Researcher: The helical surface at this site mixes leucines with charged and polar side chains. How does an antibody cover the greasy parts without stranding the polar ones? The target is a carrier domain-containing protein from an unclassified Streptomyces, possibly just one domain of it.

Target: MTTTVGREAIEKFVTDALAGLGVDREAITPGAMLDDLEVDSLDLLELCQSIKLELGIPVRPKDFDGLESIAEVLELCARKDGTA

Starting antibody Fv: VH: EVQLQESGPSLVKPSQTLSLTCSVTGDSVKSHAWSWIRKFPGNKLEYMGYINLYGKTNYHPSLKSRISITRDTSKNQYYLQLNSVTTEDTATYYCARLQGDYWGQGTSVTVSS VL: DIVLTQSPATLSVTPGDSVSLSCRASQSVDLELHWYQQKSHESPRLLIKYATQSLSGIPSRFSGSGSGTDFTLSINSVETEDFGMYFCQQLDDYPFTFGGGTKLEIK

Modelled complex:
Amino acid sequence: MTTTVGREAIEKFVTDALAGLGVDREAITPGAMLDDLEVDSLDLLELCQSIKLELGIPVRPKDFDGLESIAEVLELCARKDGTA
Amino acid sequence: EVQLQESGPSLVKPSQTLSLTCSVTGDSVKSHAWSWIRKFPGNKLEYMGYINLYGKTNYHPSLKSRISITRDTSKNQYYLQLNSVTTEDTATYYCARLQGDYWGQGTSVTVSS
Amino acid sequence: DIVLTQSPATLSVTPGDSVSLSCRASQSVDLELHWYQQKSHESPRLLIKYATQSLSGIPSRFSGSGSGTDFTLSINSVETEDFGMYFCQQLDDYPFTFGGGTKLEIK
Repeated sequence: MTTTVGREAIEKFVTDALAGLGVDREAITPGAMLDDLEVDSLDLLELCQSIKLELGIPVRPKDFDGLESIAEVLELCARKDGTA
Repeated sequence: EVQLQESGPSLVKPSQTLSLTCSVTGDSVKSHAWSWIRKFPGNKLEYMGYINLYGKTNYHPSLKSRISITRDTSKNQYYLQLNSVTTEDTATYYCARLQGDYWGQGTSVTVSS
Repeated sequence: DIVLTQSPATLSVTPGDSVSLSCRASQSVDLELHWYQQKSHESPRLLIKYATQSLSGIPSRFSGSGSGTDFTLSINSVETEDFGMYFCQQLDDYPFTFGGGTKLEIK
């Protein structure tokens, strides 16, 4: 019935989604900063929507406020996945 | 180029089950979430439900007791099953990628004796 | 369920007019609102995503604004091909409901 997506699946999805937005796949590491990857506000809206709709993880654009790194995005997703 | 095409019967009798297929090309069914939407006479759109990357489904509460959305990733298709139809289920049925960027052409289904 | 109320139900205009279509949500949907056009005998076509974002292949005369509960689709200088139905859809919370639609018709 209801199952979590899991950390590895979240990481793969986020990496693939960012690469699809034009981010260099080799630069997508947990410590990478969103600003350094040139992820703008539209990119974040698309990422957020993709995570919510494709993975079923209940993230919203406001949850991304103040997040600076890939690791923080992944932790947000893992938290929302586990608490759903 | 992503393309979706609905197929199934155009006429179904009341109390029977409506079964529709969405065939997807140019994209993999397992890579996205996919939805079924219907348009009633009078131009009212109803979101029926979706199936996500992992096969998990969500259904409109009013349909939850009689709707099923499934997929076959090997055929690159996903399906709608709507049980116990009435004339109120007469509509044009669309399959669509959940994000709304790709839609099928729609298939008209009439529920009538 | 989040209710989307579109107004007006029908908008009669002459080609060349500029128009605004309203979509109001019963609770905040943040920016998770899309606009669609549906012409007779066609499938819906996504015009605007995330309330304000343009899409490739959509004429620049279409623009969206708003956030939260009040959203507007603007069509600058309506062309004859723009007549048809316009729907908003929220994708903030399930079920992902549609508005009742606005019919844009020739005056």

Modeller: Every structure and binding change here comes from computation, not experiment. Numbering runs sequentially along each chain. Antibody residues are marked heavy or light, and the best design so far is the incumbent. The starting design has no reliable pose on the target.

Researcher: What happens with heavy A33→V, light Y50→S and light D93→N together?

Modeller: Predicted affinity falls. The mutations span CDR-H1, CDR-L2 and CDR-L3, and with no dependable pose before or after, no contact explains the loss.

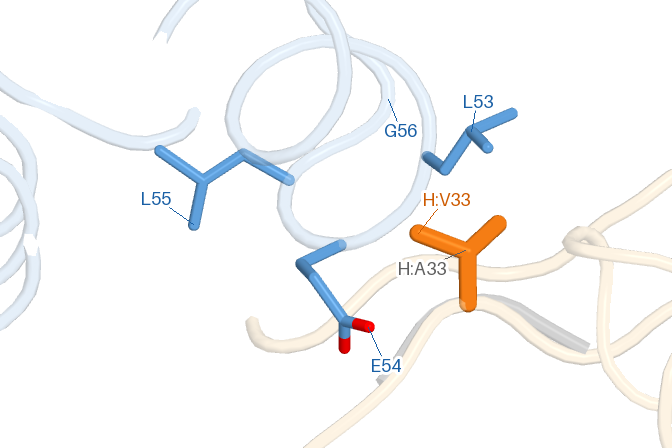
Heavy A33→V near target L53, E54, L55 and G56, with the old binder laid onto the new pose; old side chains are gray, new ones orange and target residues blue. The close-ups each come from a single predicted structure, whose polar contacts are dashed; the text counts only contacts that most of the models share.

Researcher: And heavy A33→T alone?

Modeller: Predicted affinity falls again. Threonine adds a branch and a hydroxyl, but the pose remains too uncertain to say whether either is responsible.

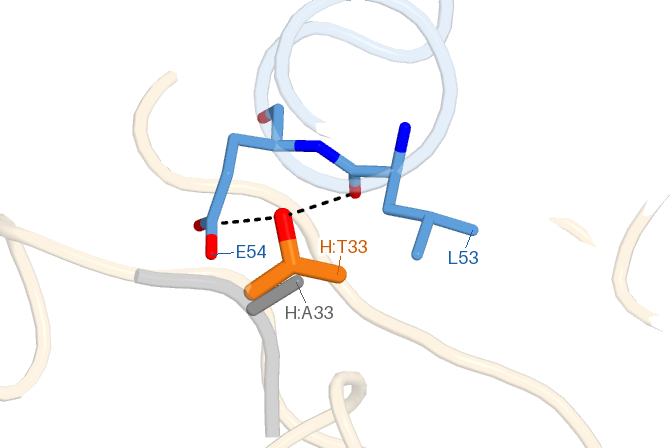
Heavy A33→T with target L53 and E54.

Researcher: What about light E32→K, L91→Y and D92→Y?

Modeller: This mutant also lowers predicted affinity. It reverses a charge in CDR-L1 and adds two rings to CDR-L3. No clear pose emerges, and their effects cannot be separated.

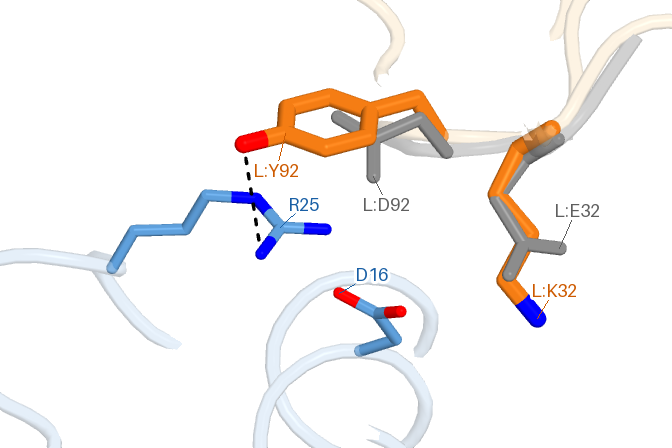
Light E32→K and D92→Y near target D16 and R25, with the old binder laid onto the new pose.

Researcher: Suppose only light L91→D is made?

Modeller: Predicted affinity drops. A hydrophobic side chain becomes an acid, with no trustworthy contacts to interpret. The starting design remains the incumbent.

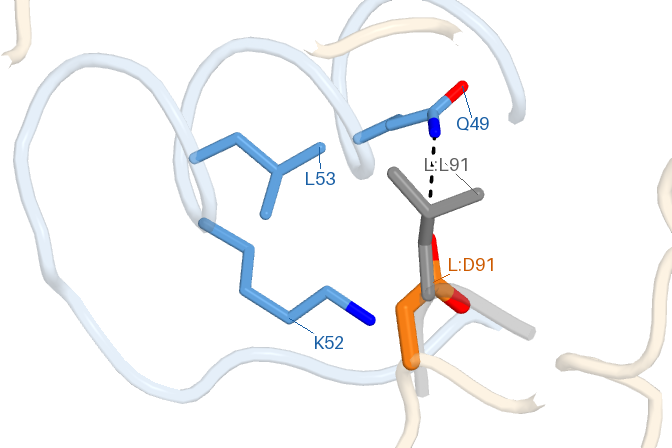
Light L91→D with target Q49, K52 and L53.

Researcher: How does heavy Q99→F fare in CDR-H3?

Modeller: Predicted affinity rises, and a well-defined pose appears. The phenylalanine lies against target Q49, S50, L53 and E54 along a helix. Its ring probably covers the leucine and the carbon-rich parts of the neighbours better than a flexible, polar glutamine can. This mutant becomes the incumbent.

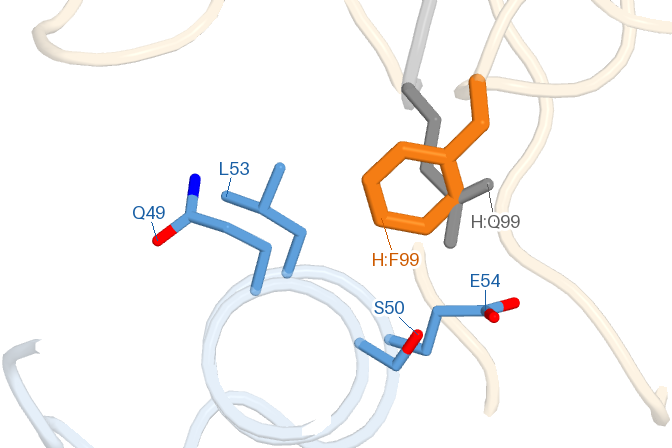
Heavy Q99→F with target Q49, S50, L53 and E54.

Researcher: What do light K49→A, Y50→R and D92→E do to it?

Modeller: Predicted affinity falls sharply. In the incumbent, light K49, a framework residue, forms a salt bridge with target E46. Light Y50 rests on target L45 and E46, while light D92 grazes target K52. The mutant loses its defined pose. Removing both a charge pair and an aromatic cover is a plausible cause, though no single mutation is isolated.

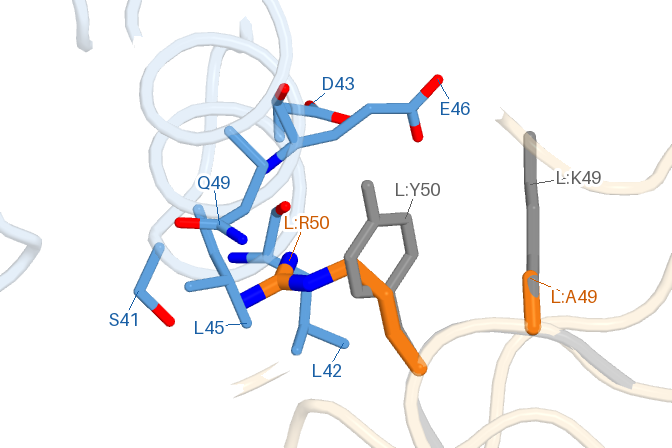
Light Y50→R and K49→A near target L42, L45, E46 and Q49, with the mutant laid onto the earlier design's pose.

Researcher: And heavy H32→K, A33→H and Y50→M?

Modeller: There is a large fall in predicted affinity. Heavy A33 sits against target E54 and makes a backbone hydrogen bond to it, while heavy H32 and Y50 only brush target E54 and L53, respectively. Afterwards the pose is uncertain. Histidine may crowd the alanine's place, but the other mutations could contribute.

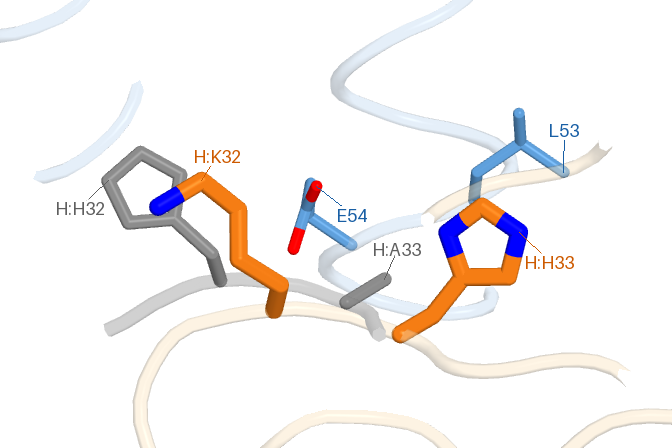
Heavy A33→H and H32→K with target L53 and E54.

Researcher: What about heavy S31→T, also in CDR-H1?

Modeller: Predicted affinity is essentially unchanged. Either residue makes only glancing contact with target E54, so the added methyl seems to have little to do. The incumbent keeps serine.

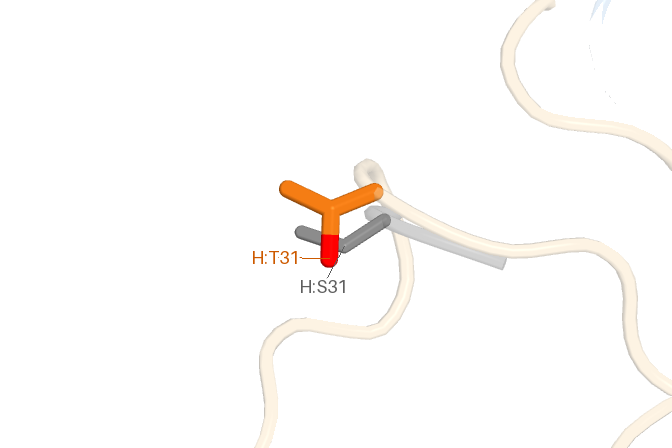
Heavy S31→T, with no target residue close enough to be drawn.

Researcher: Heavy K56→D reverses a charge in CDR-H2. What follows?

Modeller: A rise in predicted affinity, so the mutation is kept. Lysine has no consistent partner, whereas aspartate settles against T2 in the target's N-terminal loop. A short polar side chain may suit that threonine-rich stretch. No salt bridge appears, so the contacts leave the role of charge open.

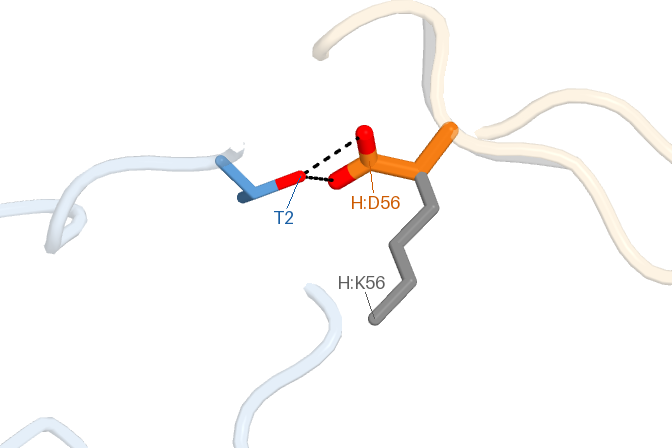
Heavy K56→D with target T2.

Researcher: And heavy D56→Y at the same position?

Modeller: Predicted affinity falls steeply. The contact with target T2 disappears, and tyrosine finds no lasting replacement. Light Y50 also comes off target L42. Like lysine, the ring seems a poor match for a spot that accommodates a compact side chain. Aspartate stays.

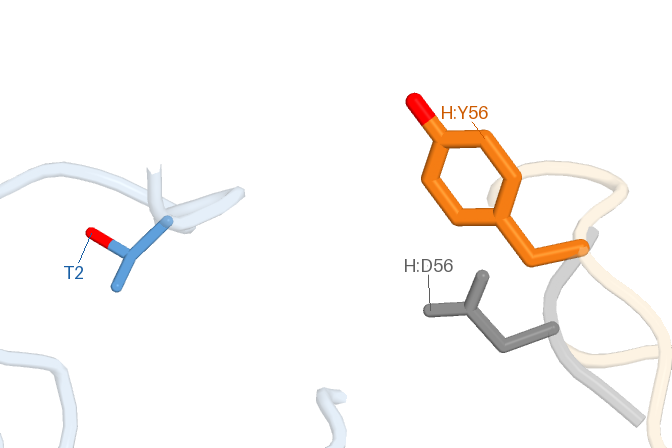
Heavy D56→Y with target T2.

Researcher: What does light E32→L do in CDR-L1?

Modeller: It raises predicted affinity and gives a new incumbent. Both side chains lie against target L45 and Q49, but leucine gives up the glutamate's hydrogen bond to Q49. Light Y50 loses target L42 here too. Pairing leucine with leucine, and avoiding the cost of partly burying an acid, probably outweighs those losses.

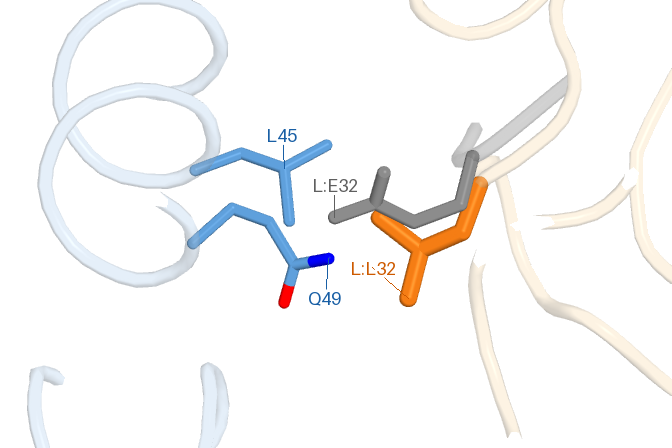
Light E32→L with target L45 and Q49.

Researcher: How about heavy F99→W?

Modeller: Predicted affinity goes down. Tryptophan still covers target Q49, S50, L53 and E54, and even adds a hydrogen bond to E54, so the contacts do not explain the fall. The larger ring may simply fit less comfortably. Phenylalanine stays.

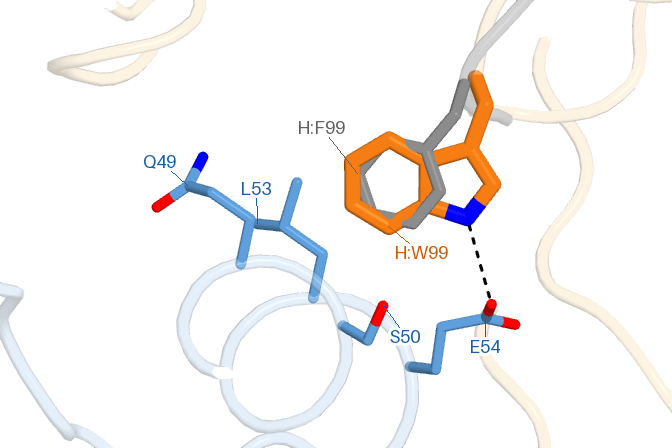
Heavy F99→W with target Q49, S50, L53 and E54.

Researcher: And light F96→R in CDR-L3?

Modeller: Predicted affinity falls a long way. Phenylalanine presses against target L53, which arginine scarcely reaches. The likely cost is twofold: the leucine loses some hydrophobic cover, and a charge arrives beside a side chain that cannot pair with it.

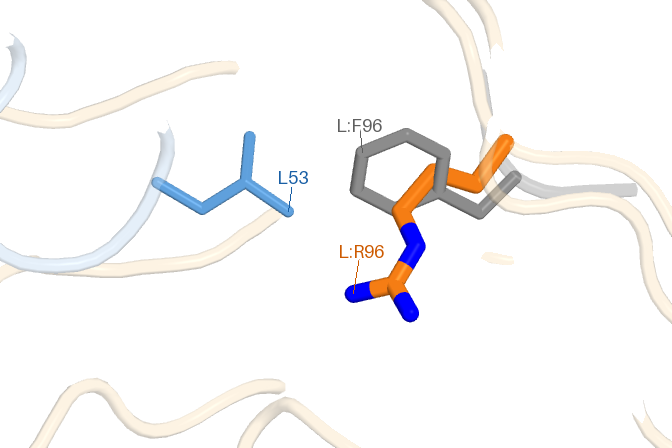
Light F96→R with target L53.

Researcher: Back in CDR-H2, what comes of heavy Y54→P?

Modeller: Predicted affinity rises. Tyrosine contacts target V5 and L55, while proline keeps L55 and exchanges V5 for T3. Nearby, heavy L53 gains contact with target L55, and heavy D56 lies against target T2 and hydrogen-bonds to the backbone of T3. I infer that the small, rigid residue helps the whole loop seat more closely. Proline joins the incumbent.

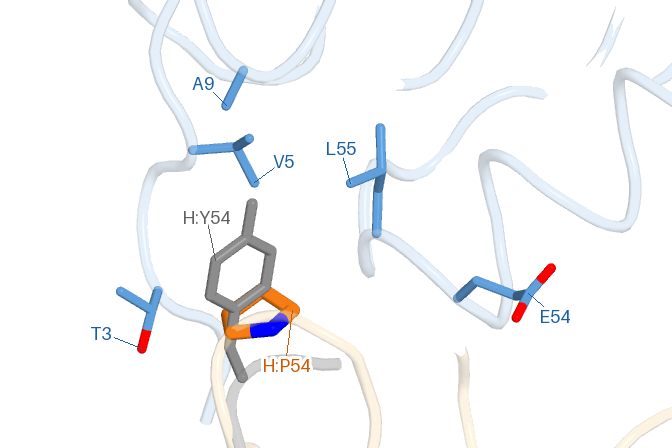
Heavy Y54→P with target T3, V5, A9, E54 and L55.

Researcher: What about heavy N52→R in that loop?

Modeller: The mutant loses predicted affinity. Asparagine rests on target E54. Arginine spreads across target L53, E54 and G56 and hydrogen-bonds to the backbone of L53, but heavy P54 and D56 lose their hold on target T3 and T2. The long side chain apparently gains its contacts at its neighbours' expense, so asparagine stays.

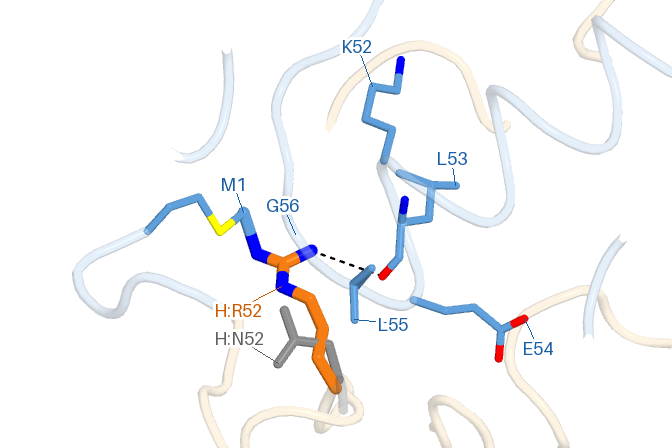
Heavy N52→R with target L53, E54, L55 and G56.

Researcher: And heavy L53→I, N58→Y and L98→V together?

Modeller: Predicted affinity rises, and all three are carried forward. In CDR-H2, heavy I53 retains the leucine's contacts with target F13, E54 and L55, including a backbone-to-backbone hydrogen bond with E54. Heavy Y58 skims target T2 and G56, where asparagine has no steady partner. In CDR-H3, heavy V98 still meets target L53.

Elsewhere, heavy H32 now packs against target E54, and light D92 gains a backbone hydrogen bond to target K52. That suggests a snugger overall fit, for which no single mutation can take credit.

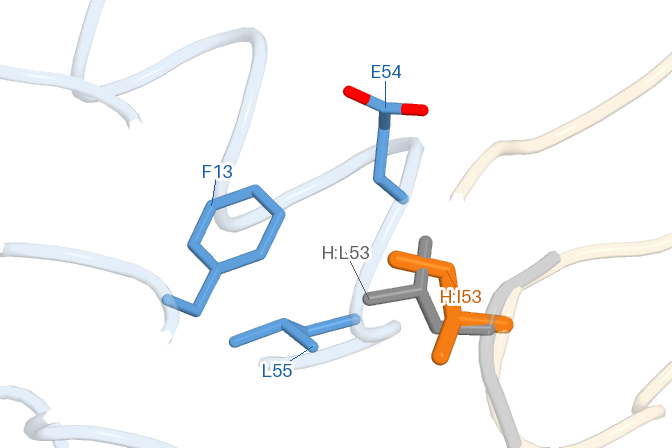
Heavy L53→I with target F13, E54 and L55.

Researcher: What happens with heavy P54→F?

Modeller: Predicted affinity falls heavily. Phenylalanine keeps target L55 but trades T3 for V5, restoring the contacts seen with tyrosine. Both aromatics trail proline, which suggests that loop shape matters more here than added hydrophobic surface.

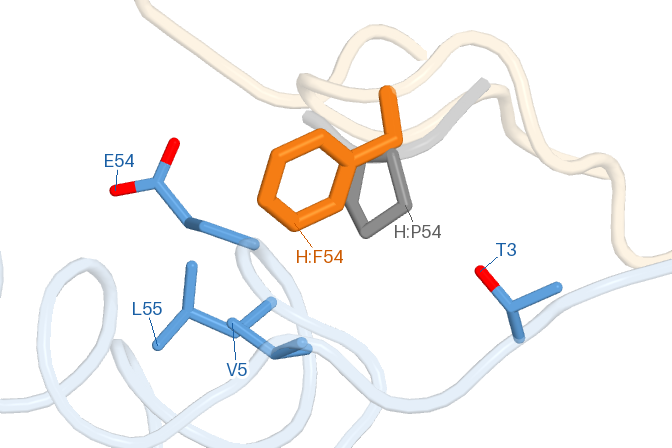
Heavy P54→F with target T3, V5, E54 and L55.

Researcher: Which design is best overall?

Modeller: The incumbent with heavy L53→I, Y54→P, K56→D, N58→Y, L98→V and Q99→F, plus light E32→L. Its predicted affinity is far above the starting design's, and its interface is modelled with confidence.

Final sequences: VH: EVQLQESGPSLVKPSQTLSLTCSVTGDSVKSHAWSWIRKFPGNKLEYMGYINIPGDTYYHPSLKSRISITRDTSKNQYYLQLNSVTTEDTATYYCARVFGDYWGQGTSVTVSS VL: DIVLTQSPATLSVTPGDSVSLSCRASQSVDLLLHWYQQKSHESPRLLIKYATQSLSGIPSRFSGSGSGTDFTLSINSVETEDFGMYFCQQLDDYPFTFGGGTKLEIK

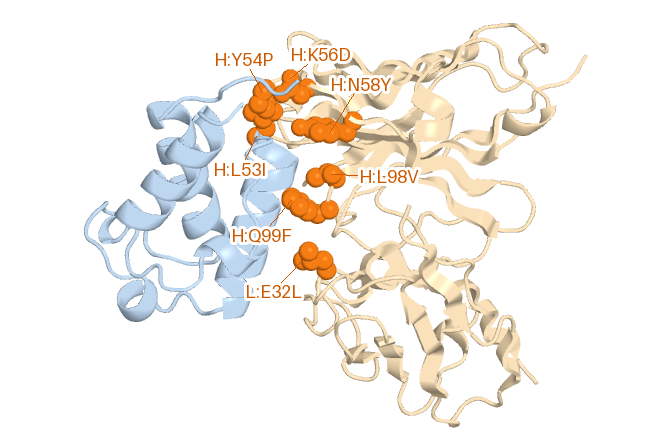
The whole final complex, with the target pale blue, the binder pale orange and side chains that differ from the start as orange spheres.

Researcher: So what does this target want from a binder?

Modeller: The predictions favor hydrophobic cover for its leucines, with polar partners alongside. Target L53 is surrounded by heavy Y50, V98 and F99 and light F96, and phenylalanine is the preferred residue tried at the last two. Target L45 takes light L31, L32 and Y50, while target E46 pairs with the positive charge of light K49. Target E54 receives hydrogen bonds from heavy H32 and the backbones of heavy A33 and I53, and the backbones of light L91 and D92 meet target Q49 and K52.

In CDR-H2, the predictions favor compact residues: asparagine at heavy 52, an aliphatic side chain at heavy 53 against target F13 and L55, proline at heavy 54, and aspartate at heavy 56 hydrogen-bonding to target T3. They disfavor aromatics at heavy 54 and 56, arginine at heavy 52 or light 96, tryptophan at heavy 99 and, more tentatively, enlarging heavy A33. An extra hydrogen bond is not in itself a reason to expect tighter binding here.